This walkthrough follows a nanobody, numbered sequentially along its chain, as single edits are tried against a TfoX/Sxy family protein from Paenibacillus sp. Every structure and every binding outcome here is a computer prediction, not a laboratory measurement.

Target sequence: MIGANGKRIRNMGDVGARWLASVGITTLEELAAVGSVEAYWRIREKHDGVNIVALYAMEGALLDMHWNELPPEVKDALHEQVGYRPKTKRTKVGSRPDGTSRM

Starting nanobody sequence: QVQLQESGGGLVQAGGSLRLSCAASGRTFIINAMGWFRQAPGKEREFVAAIGVKVGVTNYADSVKGRFTISRDNAKNTVYLQMNSLKPEDTAVYYCAASLVGWRTDYFRYWGQGTQVTVSS

The predicted pose of the binder on its target:
């Protein structure tokens, strides 16, 4: 998978690139237009094994930094938007802000 | 911390133009997107335009497409809103805003103080 300017989207390995391609995202510009949070939900709907690191990887690409160097403020914003809840991992995809109320 | 400072508001005749500026300072490297919102008297704040800071994709409210242009100068950490063909309905306080994670309207968490734009008929 080759992003804009013939370069791979940063932080994304071969598996991550295939996940993004499966939802129509092959360039950094396309990822930026969709946003990391929406892209994360789209790939989770189609693929098993998508965890929070994929979200960090996509946001890191948009900020042009390594996924493990994301500042705490950025991680907190991402967690808020996806409703990240580690103790519910046995269920399928994580909570969406608007769609899944057990609370 | 991220701080945002707007400038360029004022009084203009209908059909005229204004250019707003928003300078970001502080921990600007964490900003994913910057944009503009506006609030007219008696109305809720509404989205106007946004631009990705690192990747320059743009988005506009339908009411301003073709008249307003958002742009950026990353060397200055500044975004601009060029407002052409202004109408009295554009009268509002214009707020600069920044998001760490994208440009959906609910993602913007840093805000400037606002700058008044008044379009006289």
């Amino acid at each position: 998978m080759i992003g804009a300017n013939g370069k791979r989207i940063r932080n994304m390995g071969d598996v991550g690139a295939r996940w993004l391609a499966s939802v129509g995202i092959t360039t950094l510009e396309e990822l930026a237009a969709v946003g990391s949070v929406e892209a994360y939900w789209r790939i989770r709907e189609k693929h098993d094994g998508v965890n929070i690191v994929a979200l960090y990887a996509m946001e890191g690409a948009l900020l042009d930094m390594h996924w493990n160097e994301l500042p705490p403020e950025v991680k907190d914003a991402l967690h808020e938007q996806v409703g990240y809840r580690p103790k519910t991992k046995r269920t399928k995809v994580g909570s969406r802000p608007d769609g899944t109320s057990r609370m | 911390q991220v701080q945002l400072q707007e400038s360029g508001g004022g009084l203009v005749q209908a059909g005229g133009s204004l250019r707003l500026s928003c300078a970001a300072s502080g921990r600007t490297f964490i900003i994913n997107a910057m944009g503009w919102f506006r609030q007219a008297p008696g109305k809720e704040r509404e989205f106007v335009a946004a631009i990705g800071v690192k990747v320059g994709v743009t988005n506009y409210a339908d009411s301003v497409k073709g008249r307003f242009t958002i742009s950026r100068d990353n060397a200055k950490n500044t975004v601009y809103l060029q407002m052409n063909s202004l109408k009295p309905e554009d009268t509002a306080v214009y707020y600069c805003a920044a998001s760490l994670v994208g440009w959906r309207t609910d993602y913007f968490r840093y805000w400037g103080q606002g700058t008044q734009v008044t379009v006289s008929s």

The site on the target is mostly helical. One stretch offers L28, E29, A32, A33 and V37, another E59, L62 and L63, and a third E73, V74, A77, L78 and Q81, with P71 on a nearby loop. It is a greasy surface dotted with acidic residues.

The starting nanobody meets it with all three binding loops. In CDR1, R27 forms a salt bridge with target E73, I30 packs against P71, E73 and V74, and N32 hydrogen-bonds to E59. In CDR2, K54 lies against L62 and L63, while V55 and V57 sit over E29 and A32, with V55 also reaching L28. In CDR3, L100, V101, W103 and Y107 cover the helix surfaces, and R109 pairs with E80.

In each round, one edit is made to the working design, the best design so far. It is carried forward only if predicted binding improves.

## Round 1: V57L

The edit lengthens a CDR2 side chain. In the working design, V57 packs against target E29 and A32.

When V57L is introduced into the working design, predicted binding to the target declines, so V57 stays. L57 keeps both contacts and adds A33, and the binder's F29 now touches P71. The contacts don't explain the loss; perhaps the extra bulk fits poorly.

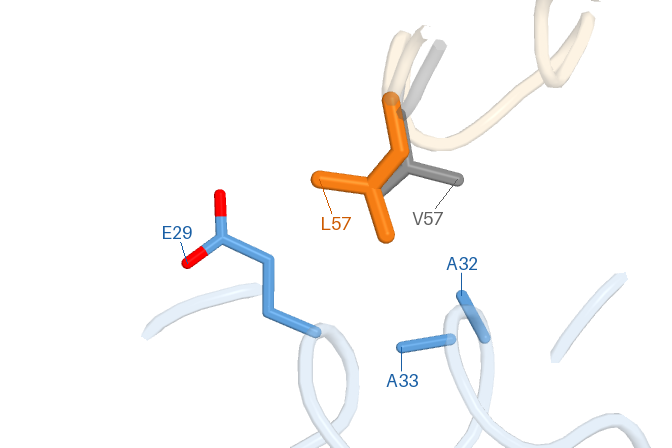
V57L near target residues E29, A32 and A33, with the old side chain in gray, the new one in orange and the target in blue. Throughout, dashed lines are the polar contacts of just the one model drawn; only those that persist from model to model count as bonds in the text.

## Round 2: L100I

L100, in CDR3, packs against target E73, V74 and A77. Isoleucine has the same number of carbons but branches closer to the backbone.

Honestly, the L100I mutant looks like a step backward in the predictions, and L100 is kept. I100 still touches V74 and A77 but loses E73, while F29 gains P71. The likely problem is shape, since size and greasiness barely change.

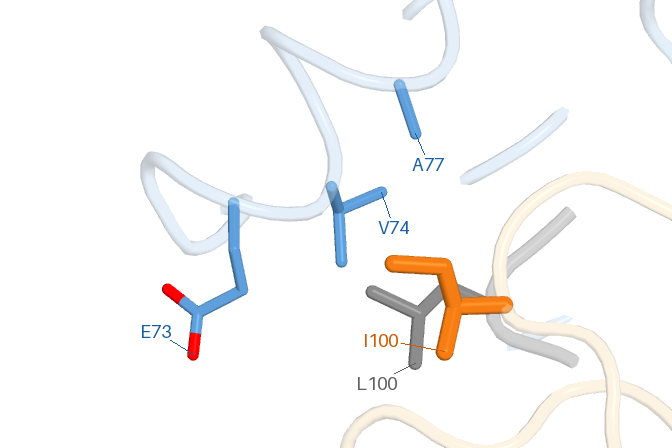
L100I beside target residues E73, V74 and A77.

## Round 3: V101I

Next door in CDR3, V101 packs against target A77 and L78. The edit adds one carbon to the side chain.

The V101I variant's predicted binding to the target outperforms that of the working design, so I101 is carried forward. I101 holds A77 and L78 and also reaches E59 and Q81. The added aliphatic bulk probably fills this greasy patch better.

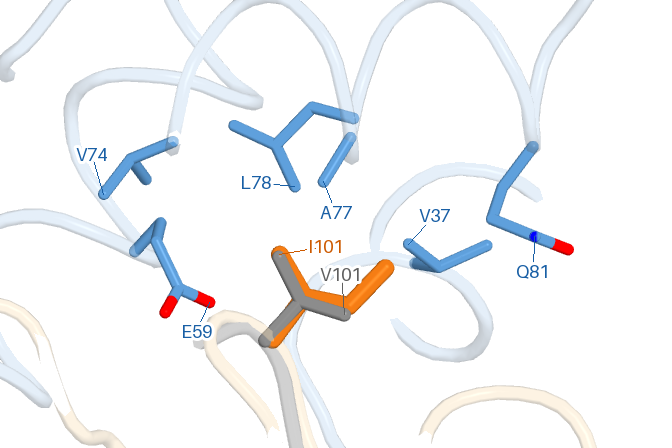
V101I among target residues V37, E59, V74, A77, L78 and Q81.

## Round 4: R109V

R109, late in CDR3, forms a salt bridge with target E80. Valine removes the positive charge and shortens the side chain.

When R109V is introduced into the working design, predicted binding holds steady, and R109 is retained. V109 has no lasting contact with the target. This suggests that the R109–E80 charge pair contributes little overall.

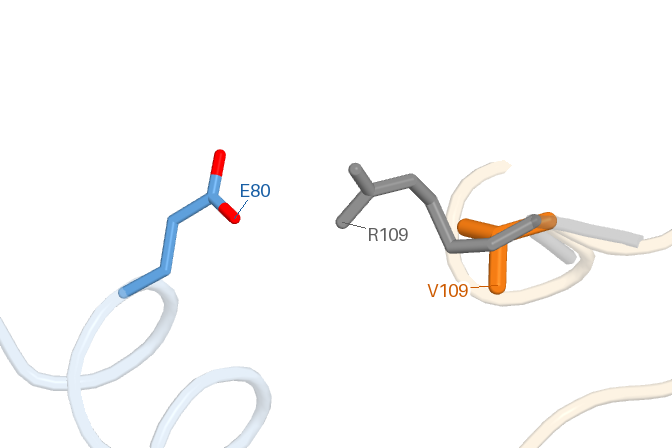
R109V near target residue E80.

## Round 5: V55Y

V55, in CDR2, packs against target L28, E29 and A32. Tyrosine brings a much larger, aromatic side chain with a polar hydroxyl.

Honestly, the V55Y mutant looks like a large step backward by prediction, and V55 stays. Y55 touches L28, A32 and L62 but not E29. Elsewhere, I30 loses V74 and K54 loses L62, though R109 gains A77. Tyrosine is probably too bulky here, disturbing its neighbors.

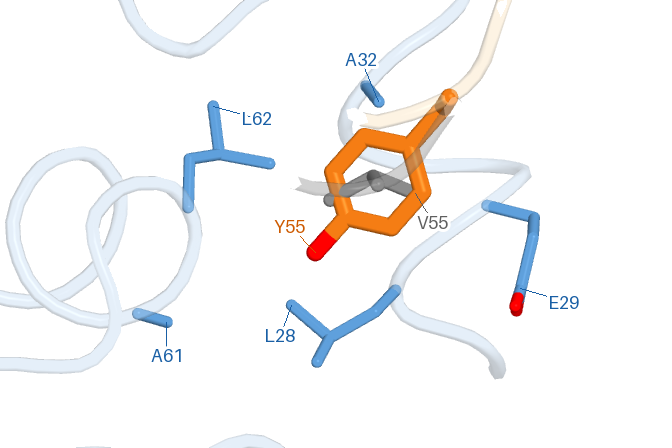
V55Y near target residues L28, E29, A32, A61 and L62.

## Round 6: I31Y

I31 sits in CDR1 at the edge of the interface, with only a marginal contact to target L63. The edit swaps it for a large aromatic residue.

The I31Y variant's predicted binding to the target parallels that of the working design, which keeps I31. Y31 has the same faint contact with L63. With so little target surface nearby, the added ring probably has nothing to grip.

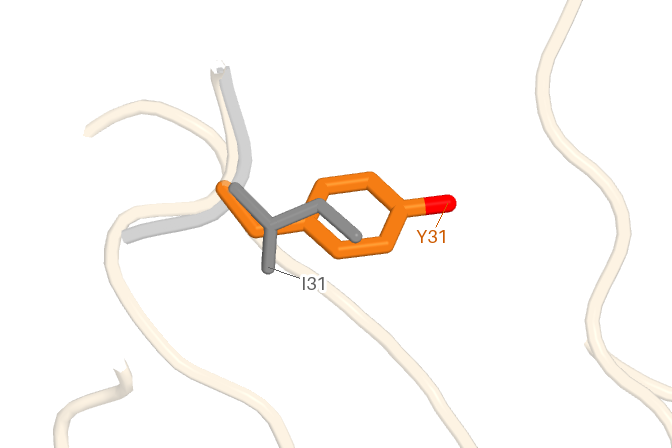
I31Y in CDR1, where no target residue is close enough to be drawn.

## Round 7: N32Y

One position along, N32 hydrogen-bonds to target E59. Tyrosine is still able to hydrogen-bond, but it is far larger.

When N32Y is introduced into the working design, predicted binding declines sharply, so N32 stays. Y32 makes no lasting contact, and the whole binding pose shifts. I30 loses P71, E73 and V74, while V53 gains L63 and K54 gains D64. The likely cause is size: the compact asparagine fits beside E59 and the ring does not.

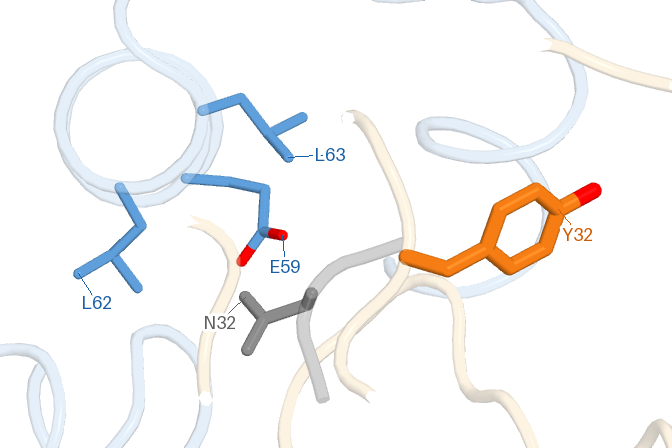
N32Y near target residues E59, L62 and L63.

## Round 8: L100G

The edit returns to L100, which in the current working design packs against target E73 and V74. Glycine removes the side chain altogether.

Honestly, the L100G mutant looks like a large step backward in the predictions, and L100 remains. The model no longer settles on a trustworthy binding pose, so new contacts can't be read. Losing a greasy anchor, and perhaps gaining loop flexibility, is a plausible reason.

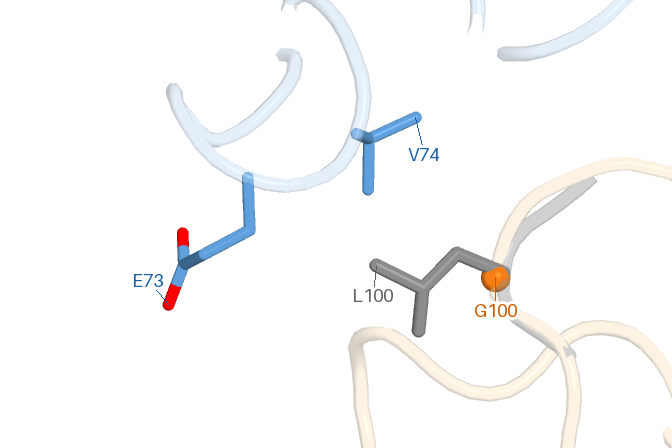
L100G, laid onto the earlier design's pose, near target residues E73 and V74.

## Round 9: W103A

W103, in CDR3, packs against target A33. Alanine cuts this large aromatic side chain down to a single methyl group.

The W103A variant's predicted binding to the target parallels that of the working design, so W103 is left in place. A103 makes no lasting contact. The tryptophan's size seems to earn little here, probably because small A33 gives it little to pack against.

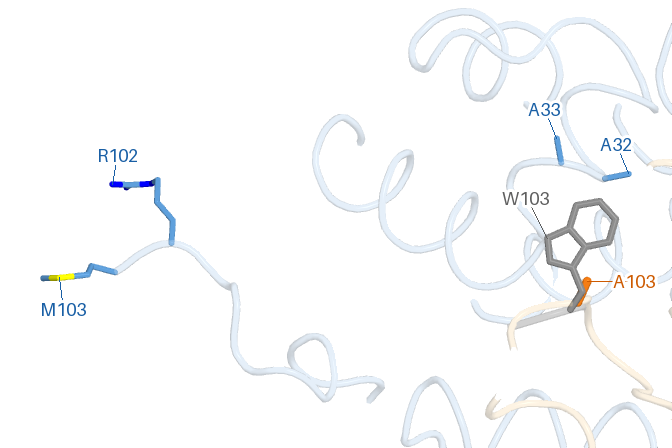
W103A near target residues A32, A33, R102 and M103.

## Round 10: I101Y

I101, carried forward earlier, packs against target E59, A77, L78 and Q81. The edit replaces it with a bulky aromatic residue.

When I101Y is introduced into the working design, predicted binding declines by a wide margin, and I101 stays. No reliable pose emerges, so there are no contacts to compare. The ring and its hydroxyl are probably too large, or too polar, for this patch.

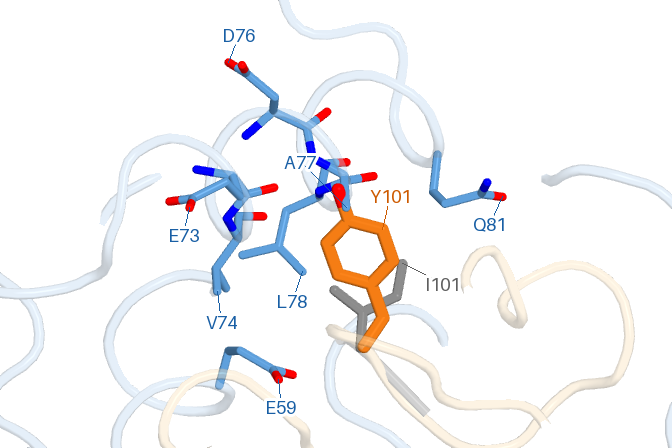
I101Y, laid onto the earlier design's pose, near target residues E59, E73, V74, D76, A77, L78 and Q81.

## Round 11: I101A

The same residue, with the same four target contacts, is now trimmed to alanine, which is greasy but small.

Honestly, the I101A mutant looks like a large step backward by prediction, and I101 holds its place. A101 packs only against L78, although its backbone gains a hydrogen bond to Q81. L100 trades V74 for A77, Y107 gains V37, K54 loses L62 and W103 loses A33. Too little greasy bulk is the likeliest reason.

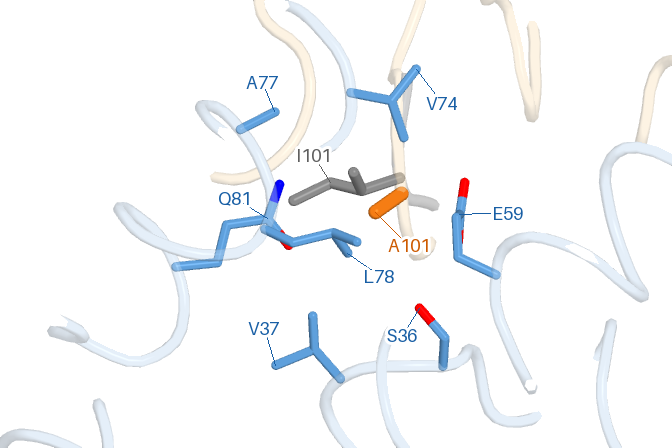
I101A near target residues S36, V37, E59, V74, A77, L78 and Q81.

## Round 12: Y107F

Y107, in CDR3, packs against target Q81. Phenylalanine keeps the ring but drops the hydroxyl.

The Y107F variant's predicted binding to the target parallels that of the working design, and Y107 is kept. F107 touches V37 as well as Q81, and the binder's R104 gains a hydrogen bond to Q81. The hydroxyl appears to matter little here.

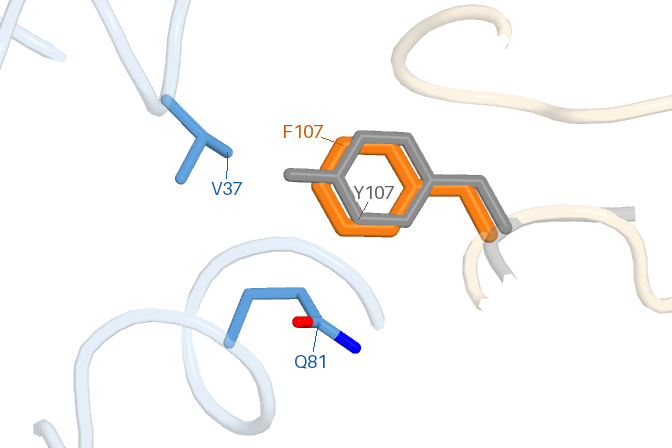
Y107F near target residues V37 and Q81.

## Round 13: I101L

Position 101 comes up again, with I101 still packing against target E59, A77, L78 and Q81. Leucine is equally greasy and equal in size, but branches differently.

When I101L is introduced into the working design, predicted binding holds steady, so I101 remains. L101 keeps A77 and L78 but gives up E59 and Q81. Greasy bulk over A77 and L78 may therefore matter more than the two polar neighbors.

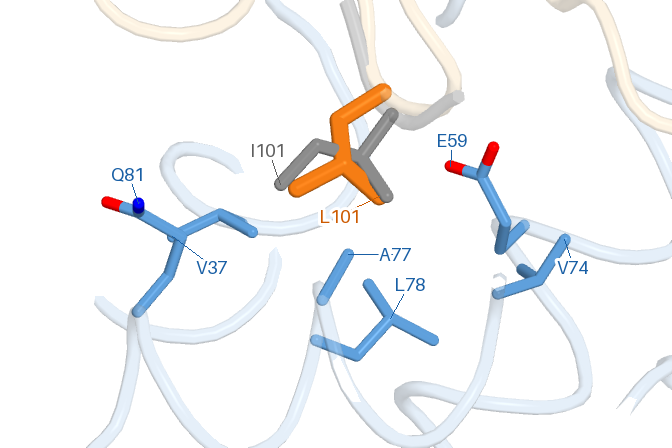
I101L near target residues V37, E59, V74, A77, L78 and Q81.

## Round 14: I101K

The edit puts a long, positively charged side chain at this position, where I101 touches both greasy A77 and L78 and acidic E59.

Honestly, the I101K mutant looks like a large step backward in the predictions, and I101 stays. No dependable pose is found. Burying a charge against a largely greasy patch is probably costly, even with E59 close by.

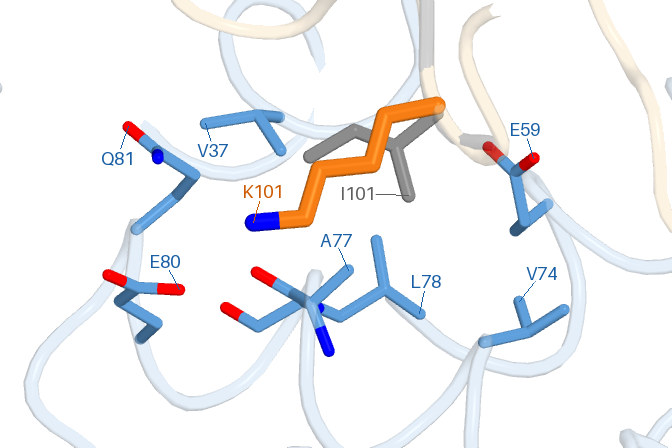
I101K, laid onto the earlier design's pose, near target residues V37, E59, V74, A77, L78, E80 and Q81.

## Round 15: I31L

Back in CDR1, I31 has only its marginal contact with target L63. Leucine is a close relative with a different shape.

The I31L variant's predicted binding to the target outperforms that of the working design, so L31 is carried forward. Its own contact is as faint as before. Elsewhere, the K54 side chain gains a hydrogen bond to the backbone of L63 but loses its packing on L62, while L100 gains A77 and I30 loses V74. These mixed changes don't clearly explain the gain.

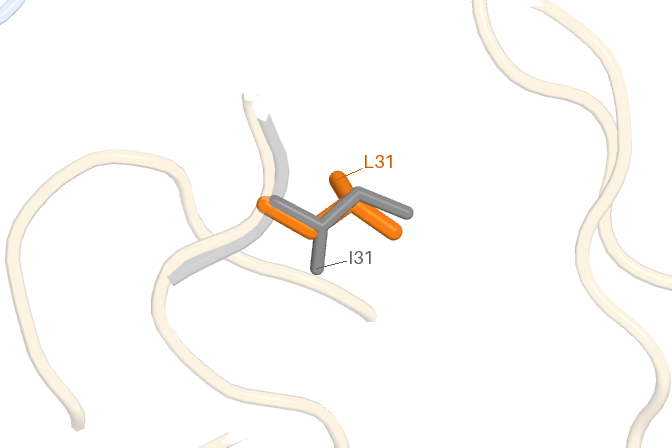
I31L in CDR1, where no target residue is close enough to be drawn.

## Round 16: L100Y

L100 now packs against target E73 and A77. Tyrosine offers a larger, aromatic surface.

When L100Y is introduced into the working design, predicted binding declines, and L100 is retained. Y100 touches E73, V74 and A77, one more residue than before, but I30 loses E73. Contact number alone doesn't account for this; the ring may simply be too bulky.

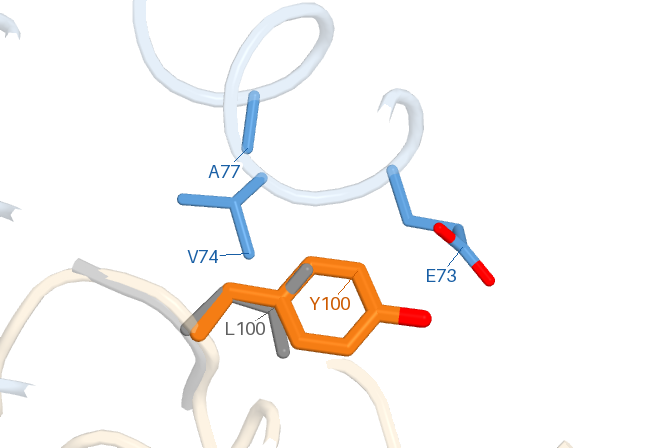
L100Y near target residues E73, V74 and A77.

## Round 17: G52T

G52, in CDR2, has no lasting contact with the target. Threonine adds a small side chain with a methyl and a hydroxyl.

Honestly, the G52T mutant looks like an improvement by prediction, and T52 is carried forward. T52 packs against A32, while K54 loses its hydrogen bond to the backbone of L63. The new contact, small side chain against small side chain, is the likely benefit.

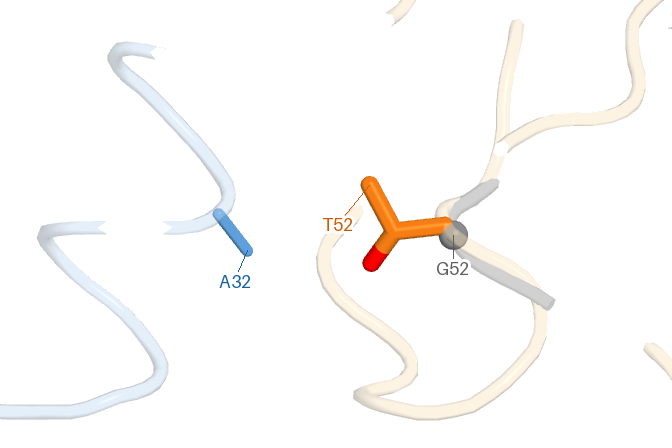
G52T near target residue A32, with the old binder laid onto the new pose.

## The final design

The best design carries V101I, I31L and G52T, and its predicted binding is far better than the starting nanobody's.

Final nanobody sequence: QVQLQESGGGLVQAGGSLRLSCAASGRTFILNAMGWFRQAPGKEREFVAAITVKVGVTNYADSVKGRFTISRDNAKNTVYLQMNSLKPEDTAVYYCAASLIGWRTDYFRYWGQGTQVTVSS

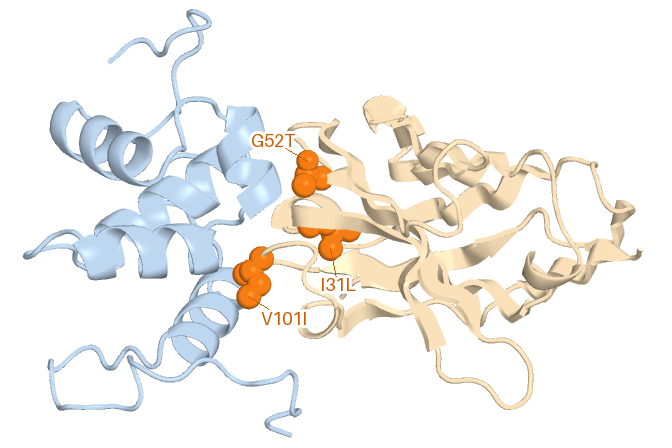
The whole final complex, with the target in pale blue, the binder in pale orange and the changed side chains as orange spheres.

## What this target wants from a binder

The predictions favor a greasy CDR3 core. Position 101 needs a mid-sized aliphatic side chain over target A77 and L78: isoleucine and leucine do equally well, valine is weaker, and alanine, tyrosine and lysine are much worse. Position 100 favors leucine over isoleucine, tyrosine and, above all, glycine.

In CDR2, small residues suit the surface around E29 and A32. Valine is the better choice at 55 and 57 than the larger residues tried, and threonine at 52 adds a useful touch on A32. In CDR1, asparagine at 32 suits E59, and tyrosine there should be avoided. Leucine helps at 31, for reasons the contacts leave open.

R27, I30 and K54 also meet the target in the final model, but no edit tests them. Positions 103, 107 and 109 tolerate the single changes tried, so they may offer room for other adjustments. The broader caution is that more contacts don't guarantee better predicted binding: at 57 and 100, larger side chains touch more of the target and still fare worse.